A binder for this site on a bacterial DNA base-flipping protein had to cover nonpolar side chains lying among polar and charged groups, on a surface made of both helices and loops. Burying hydrocarbon is generally favorable, whereas a polar group stripped of water needs a new partner.

Target sequence: MSEVDNFRQRVFQILAAIPEGQVTTYGDVAKLAGSPRAARQVGGVLKKLPEGSTLPWYRVVNRHGEISLQGEDFKRQRQALLAEGIIFQKGKIDLLKYGWKL

Starting minibinder, 76 residues: STMDRARAQIAVIRDSEDPDKILEAARKLRAIYQRVKRREGNGGIPSARQKAIEAAVRETLPPGFAAAIISALRAN

In silico complex, binder last:
């Protein structure tokens, strides 16, 4: 299995472990995947998920607790997080309250 | 049998390239762990079978992933 396939698989494994009602960051996913400087590549993996995938891509936000996506993708992520009981304050999620604690 | 079912799910998590199969296996593993916790837990102290499932995770998955998954298994 190539290193690219290994990174994708690790991202999937990490996301599958994020509990409902909690979030993590692109940087933390990259760190857990063994490539701590690859936060942008995490975003690329999640953007390429198959249509209809239920992997909780929406539980990943930027280091400020913000949704980095725009337009319809922003709306989809926000609605999914609201449905899990996450509250936004001035467009930010309180990572101390909702951050995935490892 | 409980350990056999847990190890089967851990193997799917390790080996699958399909994100939805990985997610399903993670959910099944958590369901197994949480049932053991409910039946065998003692005042928040993990039972022997909870520890065995955690050990199987550590034996099978990379250390960073293993720690993350164990944290998720324990969460209420």
């Amino acid at each position: 299995m190539s290193e690219v396939d290994n990174f994708r698989q690790r991202v999937f494994q990490i996301l599958a472990a994020i509990p409902e009602g909690q979030v993590t960051t692109y940087g933390d996913v990259a760190k857990l995947a063994g490539s701590p400087r690859a936060a942008r590549q995490v975003g690329g993996v999640l953007k390429k998920l198959p249509e209809g995938s239920t992997l909780p891509w929406y539980r990943v936000v930027n280091r400020h607790g913000e949704i980095s996506l725009q337009g319809e993708d922003f709306k989809r992520q926000r609605q999914a997080l609201l449905a899990e009981g996450i509250i936004f304050q001035k467009g930010k999620i309180d990572l101390l309250k909702y951050g995935w604690k490892l | 049998s409980t350990m056999d079912r847990a190890r089967a799910q851990i193997a799917v998590i390790r080996d699958s390239e399909d994100p939805d199969k990985i997610l399903e296996a993670a959910r099944k593993l958590r369901a197994i762990y949480q049932r053991v916790k409910r039946r065998e837990g003692n005042g928040g102290i993990p039972s022997a079978r909870q520890k065995a499932i955690e050990a199987a995770v550590r034996e099978t998955l990379p250390p960073g992933f293993a720690a993350a998954i164990i944290s998720a298994l324990r969460a209420n």

All structures and binding outcomes here were predicted, with no experimental measurements behind them.

Trial 1 made Ala68Lys in the binder's fourth helix, where alanine rested against target Trp100. The sequence containing it was predicted to bind more loosely and was set aside. Lysine reached target Leu32, Trp100 and Leu102, but binder Phe65 lost target Arg10 and binder Ala72 lost target Ala17. A charge probably suited these nonpolar neighbors poorly.

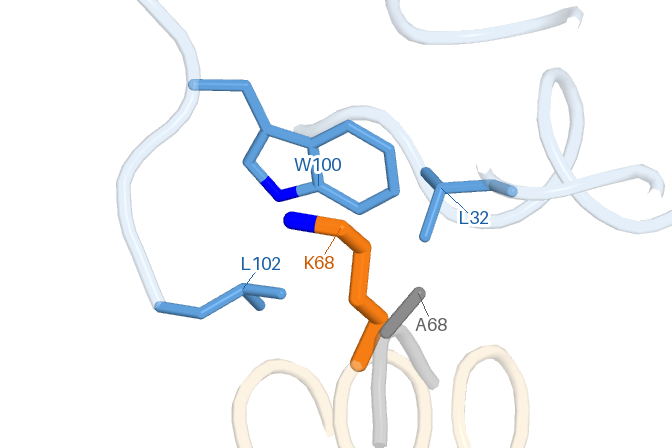
Ala68Lys, with the old side chain gray, the new one orange, and target Leu32, Trp100 and Leu102 blue. Only one of the repeated predictions is pictured each time, with dashes for its possible hydrogen bonds; only those that persist from model to model count as bonds in the text.

Trial 2 made Arg14Val in the first helix, at a residue with a backbone hydrogen bond to target Gln9. Predicted binding was essentially preserved, and arginine stayed. Valine kept the bond, which apparently did not require the arginine side chain.

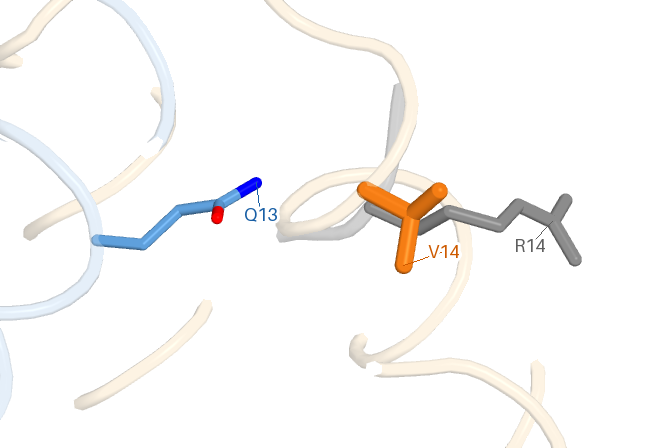
Arg14Val beside target Gln13.

Trial 3 introduced Ala26Val in the second helix, where alanine only grazed target Ala16. Relative to the running best, it strengthened the modelled association and was carried forward. Valine settled against Ala16, plausibly filling a small gap, and binder Asp15 gained a backbone hydrogen bond to target Gln9.

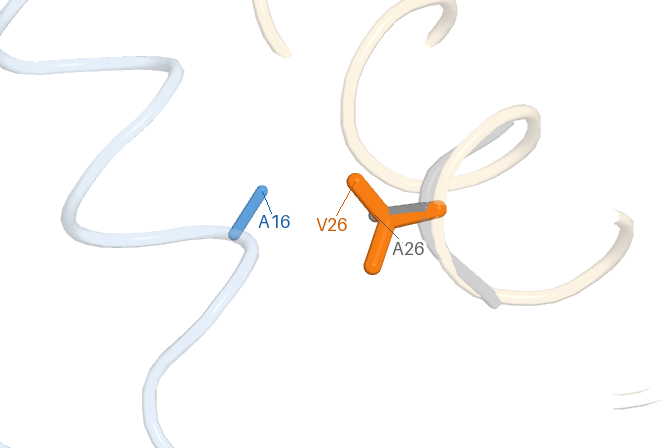
Ala26Val beside target Ala16.

Trial 4, Leu23Arg, replaced a second-helix leucine lying against target Ala16, Thr54, Leu55 and Pro56. This variant was predicted to bind far worse and was dropped. Arginine retained only Pro56 and approached target Arg59, suggesting that charge repulsion compounded the lost packing.

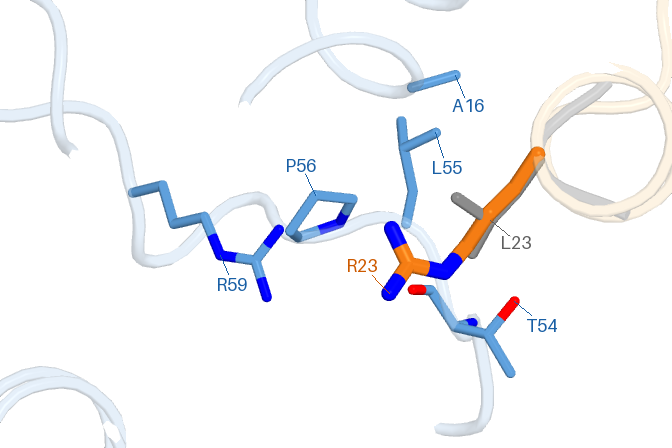
Leu23Arg with target Ala16, Thr54, Leu55, Pro56 and Arg59.

Trial 5 tested Ala68Ser at the alanine touching target Trp100. The resulting sequence was computed to bind far more loosely, so alanine remained. Serine still touched Trp100, and the contacts did not explain the loss, although desolvating a hydroxyl in nonpolar surroundings may have been costly.

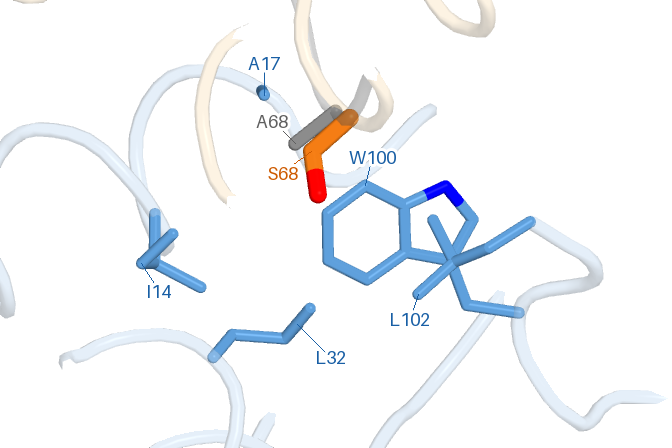
Ala68Ser with target Ile14, Ala17, Leu32, Trp100 and Leu102.

Trial 6, Arg14Gln, returned to the residue joined to target Gln9 by a backbone hydrogen bond. Modelled binding was about the same, and the running best stood. The bond persisted as it had with valine, again suggesting that the side chain mattered little.

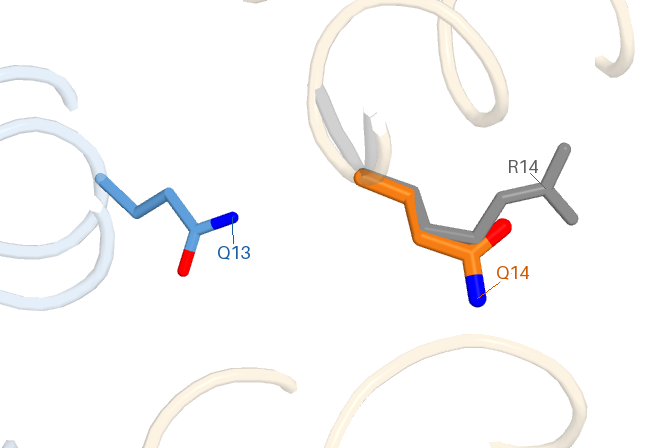
Arg14Gln beside target Gln13.

Trial 7 made Asp20Pro early in the second helix, where aspartate hydrogen-bonded to target Ser53 and Thr54, including the Thr54 backbone. The substitution greatly weakened the predicted association and was rejected. The variant could not be placed reliably on the target. Proline's side chain cannot form those bonds, and its ring may also have disturbed the local backbone.

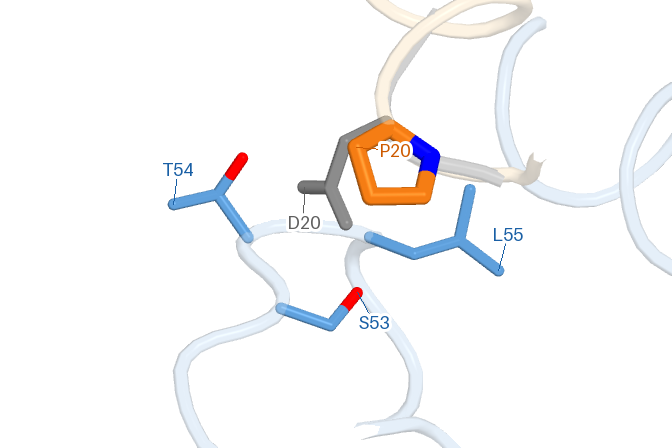
Asp20Pro laid onto the earlier design's pose, with target Ser53, Thr54 and Leu55.

Trial 8, Ile22Val, shortened a second-helix side chain nestled against target Phe12 and Gln13. For this variant, predicted binding was far worse, and isoleucine stayed. No dependable arrangement of the complex emerged, so the cause was uncertain, but the packing may have needed isoleucine's full length.

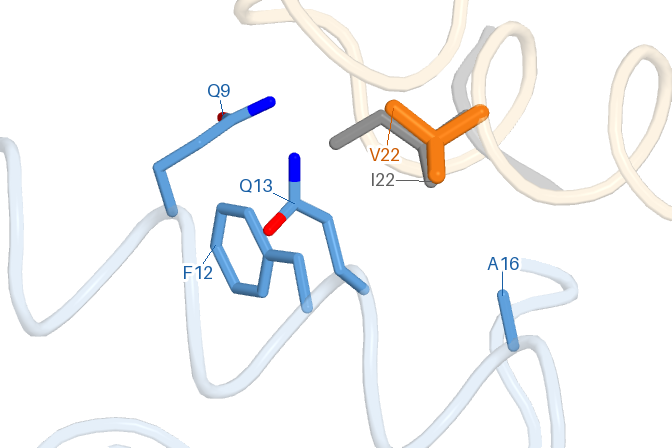
Ile22Val with target Gln9, Phe12, Gln13 and Ala16.

Trial 9 tested Val26Trp at the valine contacting target Ala16. The sequence was predicted to bind about as tightly, and valine was retained. Tryptophan lay against target Ala16 and Ala17 and hydrogen-bonded to the Ala16 backbone. However, binder Ala68 and Ala72 lost target Trp100 and Ala17, respectively, perhaps cancelling the gain.

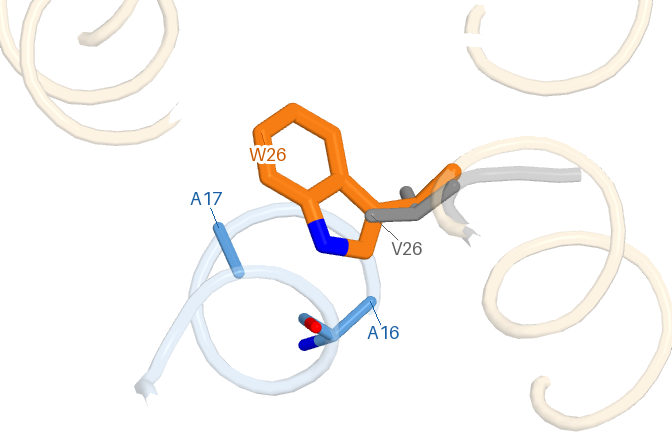
Val26Trp beside target Ala16 and Ala17.

Trial 10, Leu23Ser, again replaced the leucine spanning target Ala16, Thr54, Leu55 and Pro56. Computed binding was roughly preserved, leaving the running best in place. Serine kept the Leu55 contact and hydrogen-bonded to the Thr54 backbone, which may have compensated for its reduced packing.

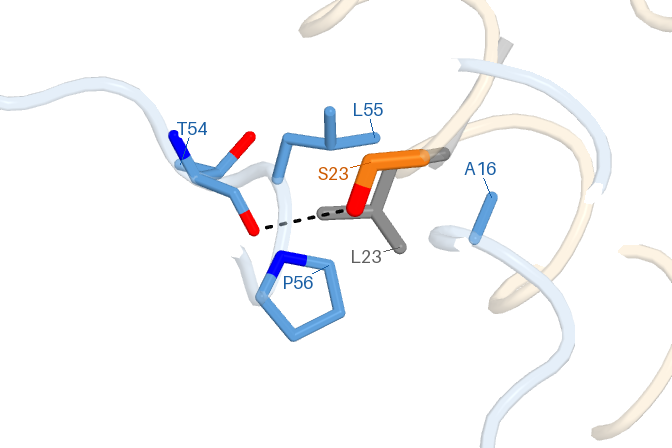
Leu23Ser with target Ala16, Thr54, Leu55 and Pro56.

Trial 11 made Leu23Tyr at the same leucine, with the same target neighbors. It strengthened the predicted association and joined Val26 in the running best. Tyrosine touched the residues that leucine had, while binder Pro19 lost target Pro50. The contacts alone therefore did not explain the gain, though a broad ring may have covered the patch more fully.

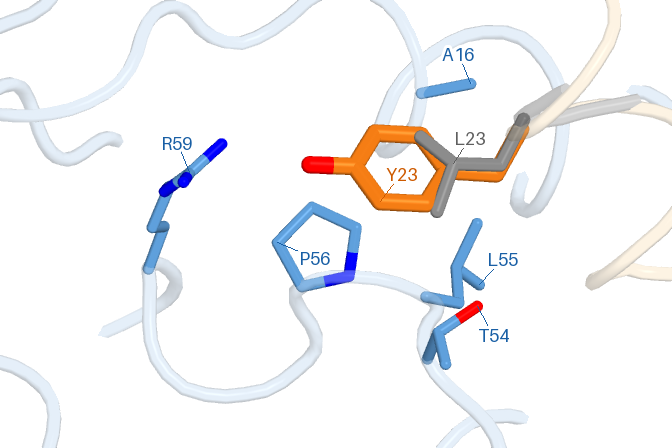
Leu23Tyr with target Ala16, Thr54, Leu55, Pro56 and Arg59.

Trial 12 introduced Ile22Asn where isoleucine met target Phe12 and Gln13. The variant was modelled as binding far worse and was discarded. Asparagine lost Phe12 and merely brushed Gln13, and binder Arg14 and Pro19 lost target Gln9 and Leu49, respectively. New hydrogen bonds from binder Ser71 to target Trp100 and Lys101 evidently did not compensate. Together with valine, this suggested that position 22 needed both size and nonpolar character.

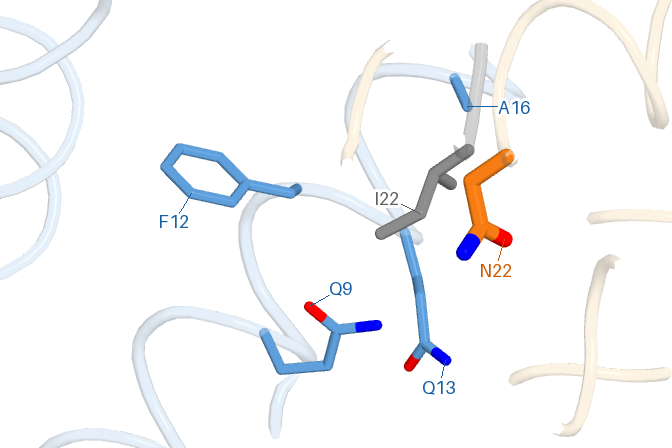
Ile22Asn with target Gln9, Phe12, Gln13 and Ala16.

Trial 13, Tyr23Gln, replaced the ring lying over target Ala16, Thr54, Leu55 and Pro56. This sequence was predicted to bind far more loosely, so tyrosine remained. Its position on the target was too uncertain to assign contacts. Flexible, polar glutamine perhaps offered neither the packing of leucine and tyrosine nor serine's short reach to the target backbone.

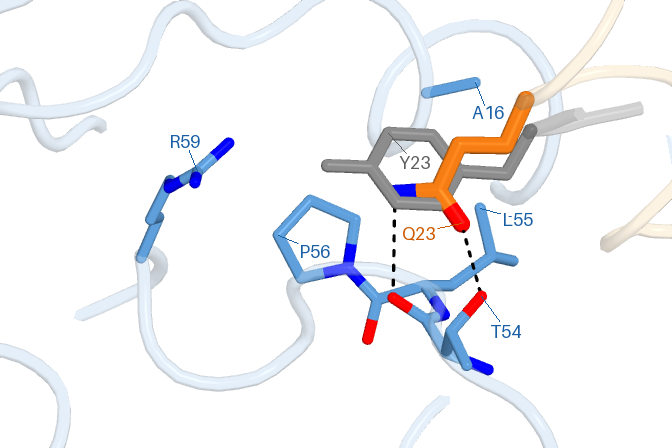
Tyr23Gln with target Ala16, Thr54, Leu55, Pro56 and Arg59.

Trial 14 made Phe65Ile in the fourth helix, where the running best's phenylalanine touched target Gln13 and Ile14. Predicted binding improved, and the substitution was kept. Isoleucine held both contacts and added target Arg10, while binder Ile13 and Ser71 came to rest on target Gln13 and Leu102, respectively. The smaller, branched side chain may have let the surfaces fit more closely.

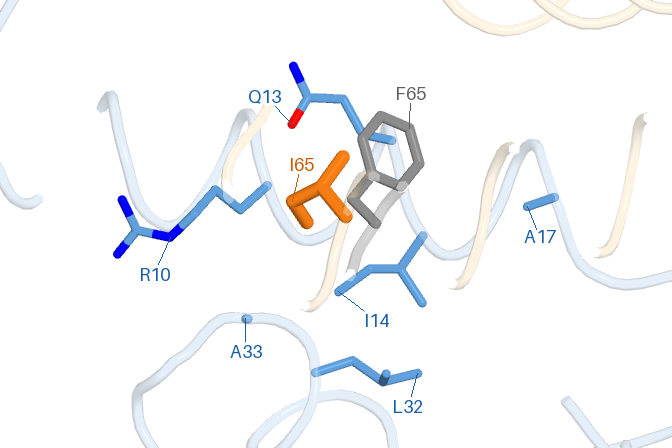
Phe65Ile with target Arg10, Gln13, Ile14, Ala17, Leu32 and Ala33.

Trial 15, Glu17Thr, changed a loop residue that touched target Met1 and had a backbone hydrogen bond to target Arg8. Relative to the running best, it hardly altered the computed association, and glutamate stayed. Threonine only skimmed target Met1, Arg8 and Phe12, implying that glutamate's contacts contributed little.

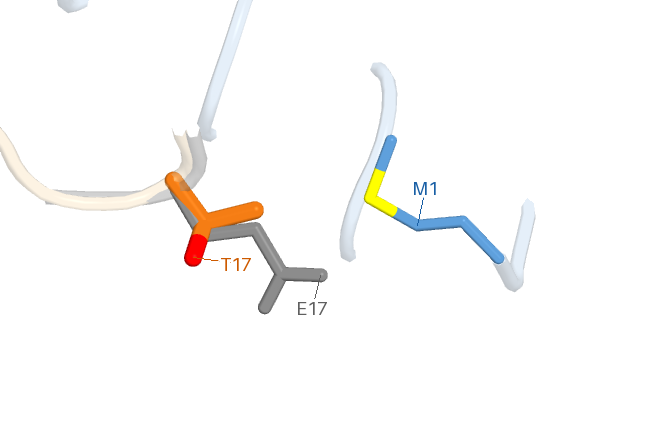
Glu17Thr beside target Met1.

Trial 16 tested Ala68Leu at the alanine against target Trp100. The variant was predicted to bind much as before and was not adopted. Leucine reached target Ile14 and Leu32 as well as Trp100, but binder Ile65 and Ser71 lost target Arg10 and Leu102, respectively. Nonpolar bulk seemed to be tolerated, although it only traded some contacts for others.

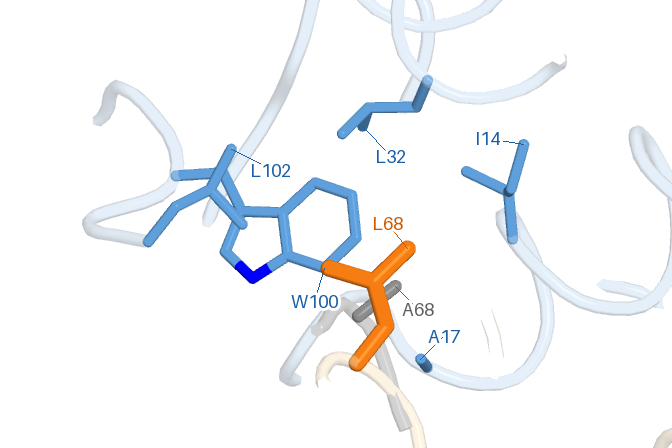
Ala68Leu with target Ile14, Ala17, Leu32, Trp100 and Leu102.

The overall best design carried Leu23Tyr/Ala26Val/Phe65Ile. It was predicted to bind far better than the start, with a confidently modelled interface.

Final sequence: STMDRARAQIAVIRDSEDPDKIYEAVRKLRAIYQRVKRREGNGGIPSARQKAIEAAVRETLPPGIAAAIISALRAN

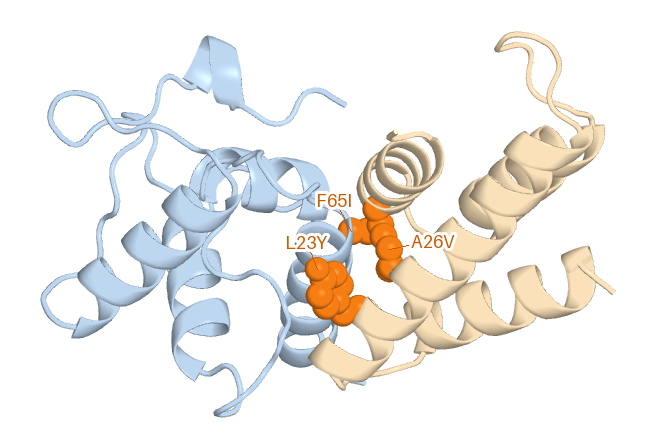
The final complex, with the target pale blue, the binder pale orange, and the side chains of Leu23Tyr/Ala26Val/Phe65Ile as orange spheres.

The predictions favored a closely fitted, largely nonpolar face on the binder's second and fourth helices. On the second, they favored isoleucine at 22 against target Phe12 and Gln13, aspartate at 20 bonding to target Ser53 and Thr54, tyrosine at 23 across target Ala16 and the Thr54 to Pro56 loop, and valine at 26 on target Ala16. Binder Pro19 also lay in this interface but was never varied. On the fourth helix, they favored isoleucine over phenylalanine at 65 and a nonpolar residue at 68 beside target Trp100, where alanine sufficed.

Binder positions 14 and 17 tolerated the substitutions tried, and further bulk at 26 or 68 brought no net predicted gain. The predictions argued against lysine or serine at 68, proline at 20, a shorter or polar side chain at 22, and long, flexible polar residues at 23, including a positive charge near target Arg59.